The target was a SAM domain-containing protein from Platyhelminthes, with the sequence: MTAKKNRHVLNWTPEDVVKWLHKYASPVGAKYSELFETNRISGMCLRLMTDEWLLRLGVVNQNDRSALMSHIYRMRLKYDSSDLSDMLKNN

The starting nanobody, numbered sequentially along its chain, was: QWQLVESGGGLVQAGGSLRLSCTASGFTHDGWMPGWYRQTAGNEREWVAFIWTTEFTPYADSVKGRFTISRDNAKNTVYLQMNSLKPEDTAVYYCAAFRHVSSWKSWGQGTPVTVSS

The two are predicted to dock like this:
């Protein structure tokens, strides 16, 4: 394992979000990486992000919002599965 | 078991100021993102201000420059400072919070604000 650990999305810093945008959400992610960085969008923000809030953040192009939301939804599925497993263990 | 309790509403003349407070209790801390909404008679609740990050604290156009949202994490409290109040600001003001996994909103009981002309 590298020195950098995989962290749950809720613990991602703004820097982690920018890396994710470039690596996993490109090309649209790279297009908006500075917007996300400047506004210090964290993983918690990504977990709660919606189309409406992307618009208010400054992603005015509808196709770009759809592409970003698709990447965000796929990321959420990965981490929500882990959270559901934890909830079931508490039963 | 967790609750949001708003306070600070009241009657004020146009041009006046009020400070609303909302205290969260029963949370296990961290990871809540607070906001303020308001509702006038016969309308759906509308967003007023929200804290996403220290650098992204958006306001509705109708309140920009007059209202300021802030938070005190040590007290689990969010504030809405409302200056230069107008009769159009008359509404019931609700504190809301988004939480991590469920992405659900939670609403307090609301605090009525009346701005007389």
């Amino acid at each position: 394992m590298t020195a950098k650990k995989n962290r749950h999305v809720l613990n991602w810093t703004p820097e982690d979000v920018v890396k994710w945008l470039h690596k996993y959400a490109s090309p649209v992610g790279a297009k908006y990486s500075e917007l996300f960085e400047t506004n210090r969008i964290s993983g918690m923000c990504l977990r709660l992000m919606t189309d409406e809030w992307l618009l208010r953040l400054g992603v005015v192009n509808q196709n770009d919002r759809s592409a970003l939301m698709s990447h965000i939804y796929r990321m959420r599925l990965k981490y929500d599965s882990s959270d559901l497993s934890d909830m079931l263990k508490n039963n | 078991q967790w609750q949001l309790v708003e306070s600070g509403g009241g009657l004020v003349q146009a041009g006046g100021s009020l400070r609303l407070s909302c205290t969260a209790s029963g949370f296990t801390h961290d990871g809540w993102m607070p906001g303020w909404y308001r509702q006038t008679a016969g309308n759906e609740r509308e967003w007023v201000a929200f804290i996403w990050t220290t650098e992204f604290t958006p306001y509705a156009d109708s309140v920009k420059g007059r209202f300021t949202i802030s938070r005190d994490n040590a007290k689990n409290t969010v504030y809405l400072q409302m200056n230069s109040l107008k009769p159009e600001d008359t509404a019931v003001y609700y504190c809301a919070a988004f939480r991590h996994v469920s992405s659900w909103k939670s609403w307090g009981q609301g605090t009525p604000v009346t701005v007389s002309s």

Each effect came from comparing predicted complexes, so structures and outcomes alike were computed rather than measured.

The swap of S to R at binder position 103, in CDR3, was flagged as probably binding more tightly than the start. Serine had made no lasting contact, whereas arginine lay against target R47 and L48 and formed a salt bridge with target D80. Binder H100 also gained contacts with target M44 and L48. These additions apparently outweighed the nearby positive charges of target R47 and R76, and the variant became the template.

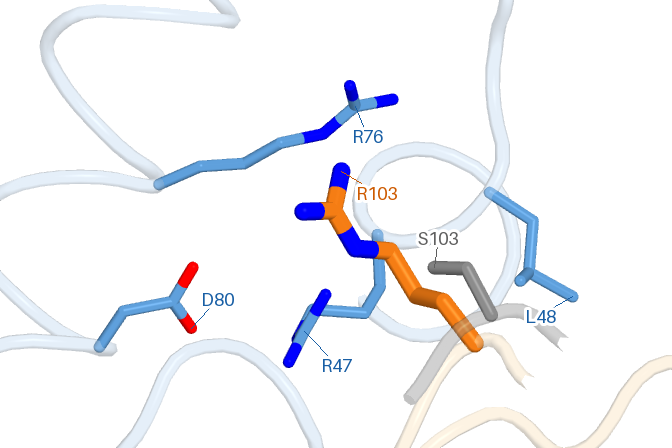
S to R at position 103, with the old side chain gray, the new one orange, and target R47, L48, R76 and D80 blue. Only one of the repeated predictions is pictured each time, with dashes for its possible hydrogen bonds; the discussion ignores those that don't recur across predictions.

The verdict on E to N at position 55, in CDR2, together with R to Y at position 103, was reduced predicted binding. N55 stayed against target N39 and R40 and added a hydrogen bond to the backbone of target T38. Y103, however, found no stable partner, and binder H100 lost its hold on target M44. Removing the arginine was a plausible cause, although the swaps were not separated. Neither was kept.

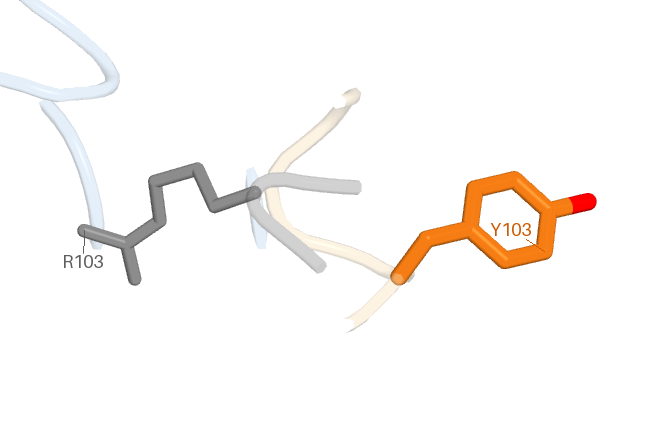
R to Y at position 103, with the old binder laid onto the new pose and no target residue near enough to draw.

Under T to Y at position 53, in CDR2, modelled affinity moved sharply downward. Threonine had hydrogen-bonded to the backbone of target N39 and rested against target R40, while the variant could not be placed reliably. An aromatic ring may have been too large so close to the target's main chain, and the template retained threonine.

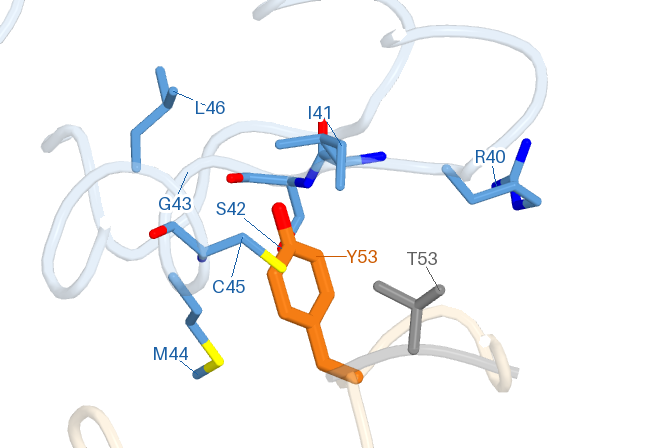
T to Y at position 53, overlaid on the template's pose, with target residues R40 through L46.

Predicted affinity for the variant combining F to L at position 50 and E to R at position 55, both in CDR2, went down. L50 still touched target W53, and R55 still touched target N39 and R40, but binder H100 and V101 lost their hydrogen bonds to the target. A positive charge beside target R40 might have been unfavorable, though the leucine could also have contributed. The template was unchanged.

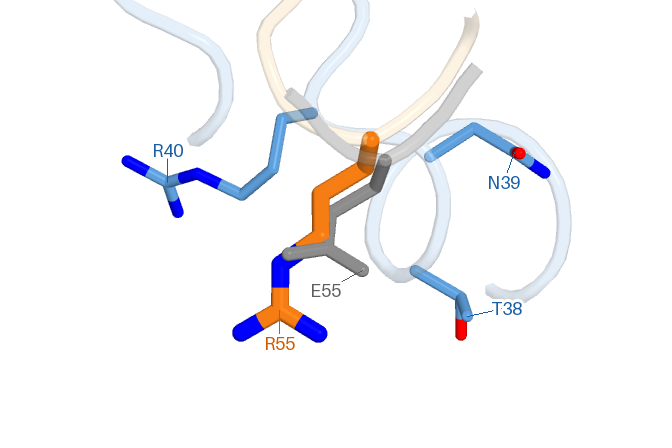
E to R at position 55, with target T38, N39 and R40.

For F to H at position 56, in CDR2, the computed consequence was much worse binding. Phenylalanine had lain against target N39, R56 and L57, and histidine left the binder without a dependable pose. The smaller, more polar ring presumably made a poor partner for the leucine and the arginine's hydrocarbon stem, and it was rejected.

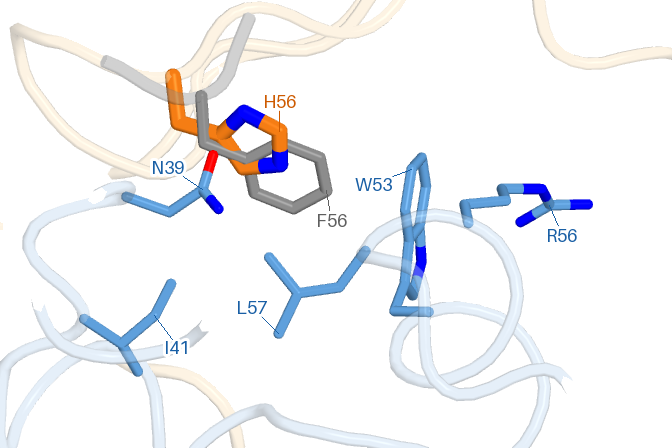
F to H at position 56, overlaid on the template's pose, with target N39, I41, W53, R56 and L57.

The swap of W to Y at position 52, in CDR2, was flagged as probably binding far more loosely than the template. Tryptophan had spanned a hydrophobic patch formed by target C45, L48, M49 and W53. With tyrosine the binder's placement became uncertain, suggesting that a single ring with a polar tip could not cover this surface. Tryptophan stayed.

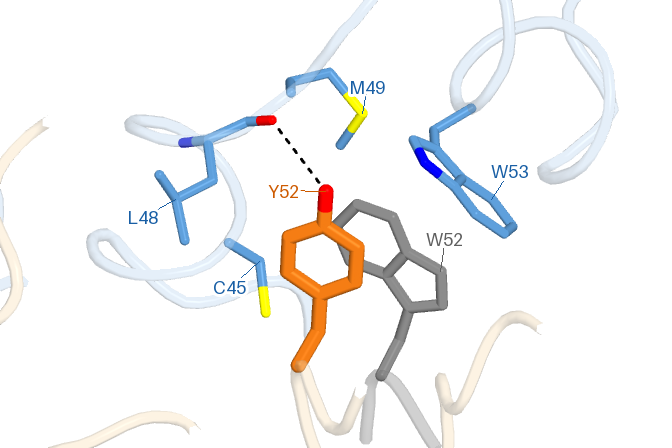
W to Y at position 52, with target C45, L48, M49 and W53.

The verdict on H to V at position 100, in CDR3, was improved predicted binding. Valine preserved the packing against target M44 and L48. Histidine's hydrogen bond to the M44 backbone disappeared, but the valine's own backbone bonded to target R47. A compact nonpolar side chain may have let the loop settle more favorably, and this variant became the template.

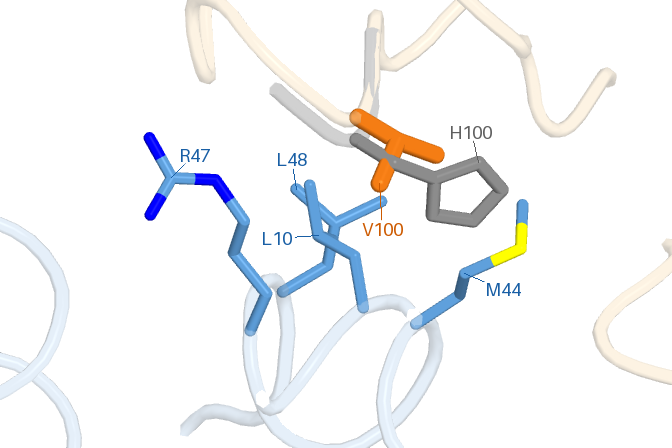
H to V at position 100, with target L10, M44, R47 and L48.

Under V to Q at position 101, also in CDR3, modelled affinity scarcely moved. Glutamine reached target L10 and preserved the hydrogen bond to target R47. That bond came from the binder's backbone, which probably explained why a different side chain was tolerated. The added contact brought no evident benefit, so valine remained.

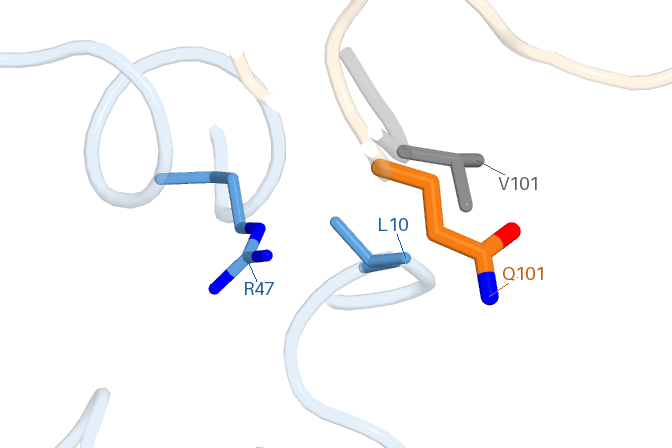
V to Q at position 101, with target L10 and R47.

Predicted affinity for the variant carrying V to T at position 101 and R to G at position 103 fell steeply. T101 maintained the backbone bond to target R47. In contrast, glycine only grazed target L48, where arginine had lain along both residues and bonded to the R47 backbone. Binder V100 also lost its bond to target R47. The contacts pointed toward the missing arginine without proving it responsible, and both swaps were dropped.

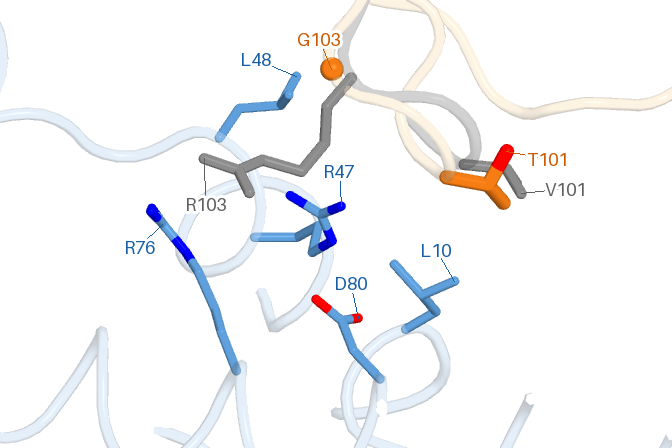
R to G at position 103 and V to T at position 101, with target L10, R47, L48, R76 and D80.

For F to L at position 56, the expected consequence was much weaker binding. The ring's contacts with target N39, R56 and L57 gave way to a complex with no trustworthy arrangement. Since nonpolar leucine fared badly, as histidine had, the site seemed to need the size and flat face of phenylalanine as well as its hydrophobicity. The template kept F56.

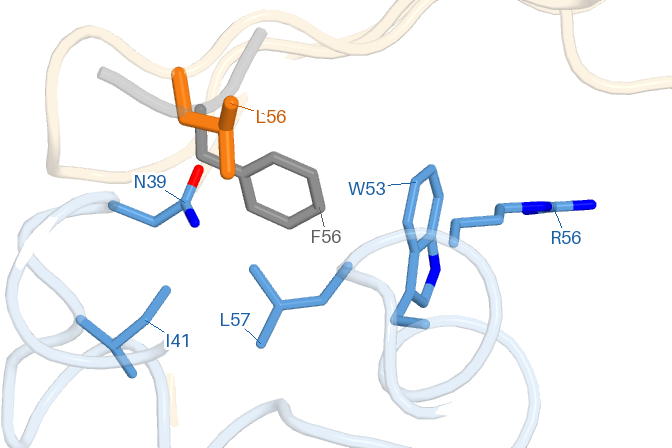
F to L at position 56, overlaid on the template's pose, with target N39, I41, W53, R56 and L57.

The pairing of T to Q at position 53 with R to I at position 99, in CDR3, was flagged as probably much looser than the template, and was discarded. No reliable pose emerged. Binder R99 had only brushed target L48, whereas T53 had bonded to the backbone of target N39. A poor fit of the longer glutamine would agree with the tyrosine result, but an effect of I99 could not be excluded.

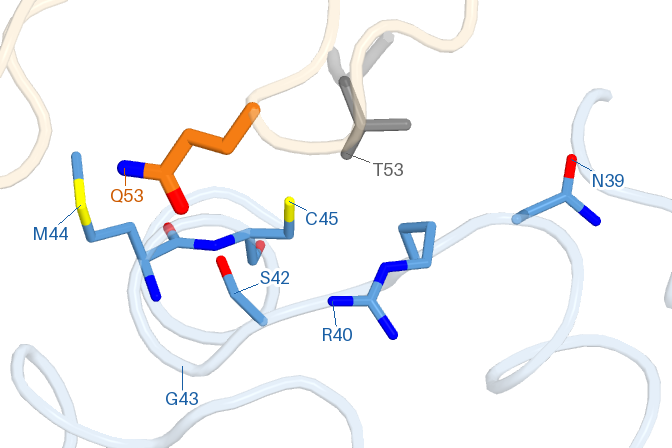
T to Q at position 53, overlaid on the template's pose, with target N39, R40 and S42 through C45.

The verdict on F to I at position 50 with W to L at position 52 was greatly reduced predicted binding. I50 still met target W53, but L52 touched only that residue, giving up target C45, L48 and M49. Binder T53 and F56 picked up contacts with target I41, while V100 lost its bond to target R47. Poorer coverage of the hydrophobic patch was the likeliest explanation, and the template stood.

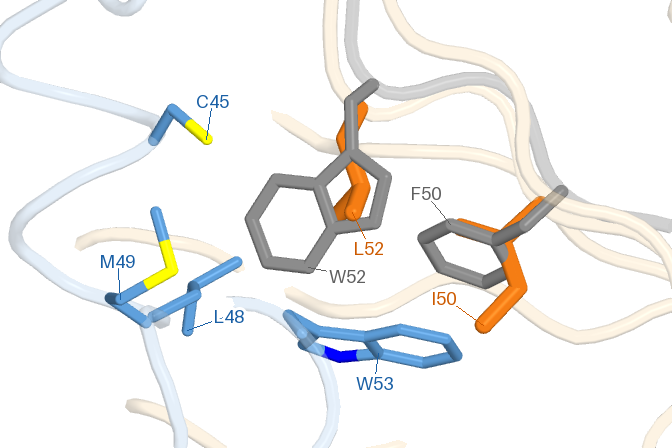
W to L at position 52 and F to I at position 50, with target C45, L48, M49 and W53.

Under M to I at position 33, in CDR1, together with F to I at position 50, modelled affinity moved upward. Methionine had touched target M44, C45 and L48, whereas I33 touched only L48, and I50 remained against target W53. Binder T53 gained contact with target I41, and F98 drew back from target L48. These contacts did not readily explain the gain, and neither swap could be credited alone. Both entered the template, which made L52 the more likely source of the preceding loss.

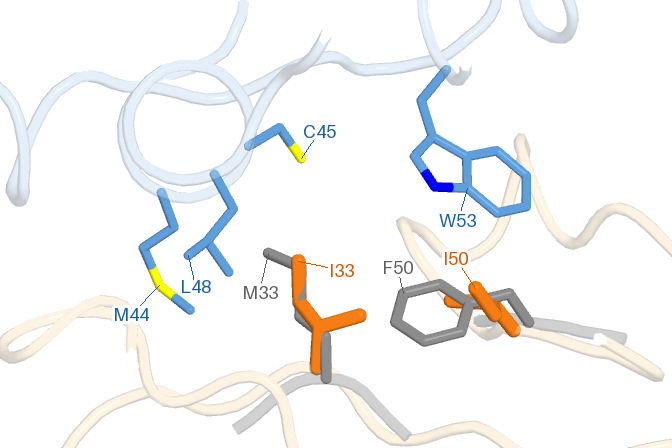
M to I at position 33 and F to I at position 50, with target M44, C45, L48 and W53.

Predicted affinity for the variant with R to S at position 103 dropped markedly. Serine could not sustain arginine's packing against target R47 and L48. Binder V100 also lost its bond to target R47, and W52 its contact with target M49. Because this template lacked the salt bridge to target D80, arginine's value appeared to lie largely in its reach and its support of the loop. It was retained.

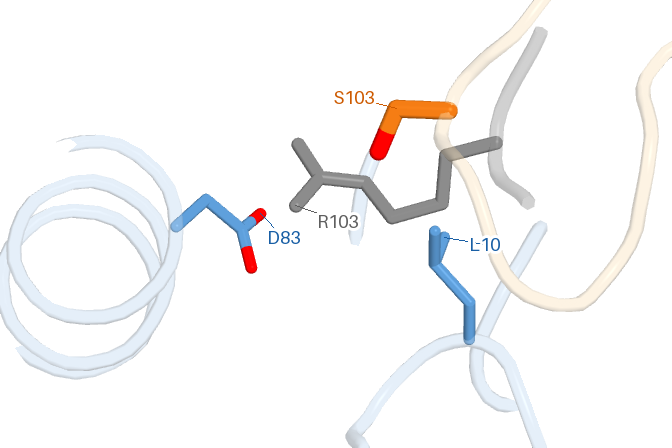
R to S at position 103, with the old binder laid onto the new pose and target L10 and D83 drawn.

For F to V at position 98 with V to K at position 100, both in CDR3, the computed consequence was far poorer binding. V98 rested on target L48, which phenylalanine had only skimmed. K100 kept target M44 but lost the packing against target R47 and L48, along with the backbone hydrogen bond. Lysine's charge may have been unwelcome near R47, although its effect was not isolated. Neither swap was carried forward.

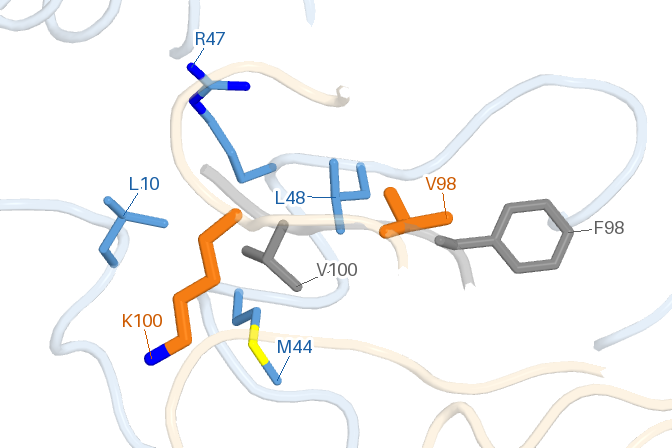
V to K at position 100 and F to V at position 98, with target L10, M44, R47 and L48.

The combination of W to M at position 52 and T to W at position 53 was flagged as probably far looser than the template. The binder adopted a different pose, with M52 against target D80, D83 and L84 and the new tryptophan against target R47. Losing both the cover over the hydrophobic patch and the bond to target N39 probably dislodged CDR2, and the variant was set aside.

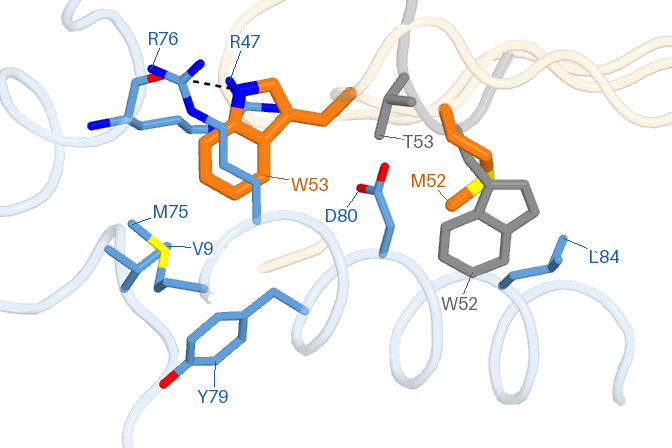
T to W at position 53 and W to M at position 52, with the old binder laid onto the new pose, among target residues including R47, Y79, D80 and L84.

The best design overall carried I33, I50, V100 and R103, and was predicted to bind far better than the start, through a confidently modelled interface. Its sequence was: QWQLVESGGGLVQAGGSLRLSCTASGFTHDGWIPGWYRQTAGNEREWVAIIWTTEFTPYADSVKGRFTISRDNAKNTVYLQMNSLKPEDTAVYYCAAFRVVSRWKSWGQGTPVTVSS

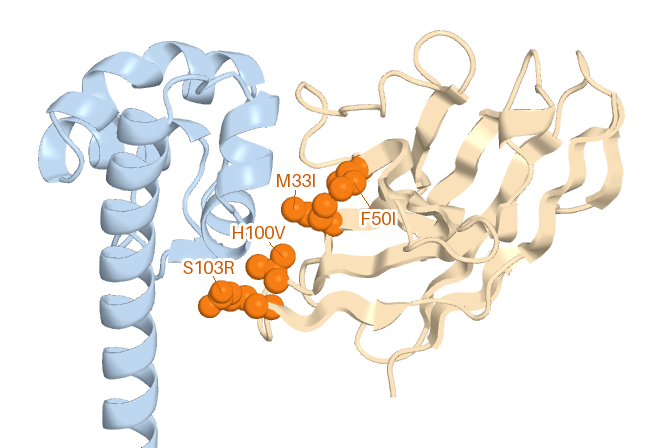
The final complex, with the target pale blue, the binder pale orange and the side chains that differ from the start as orange spheres.

Taken together, the predictions favored a binder anchored by CDR2: tryptophan at position 52 across target C45, L48, M49 and W53, a small hydrogen-bonding threonine at 53 beside target N39, and phenylalanine at 56 against target R56 and L57. Binder W47, I50 and P58 surrounded target W53, and isoleucines at 33 and 50 were favored as a pair. In CDR3, the preference was for compact, nonpolar valine at 100, backbone bonds from 100 and 101 to target R47, and a long arginine at 103 along target R47 and L48, while position 101 also accepted glutamine. The predictions disfavored smaller side chains at 52 or 56, bulkier ones at 53 and removal of the arginine at 103, as well as, less certainly, positive charge at 55 or 100.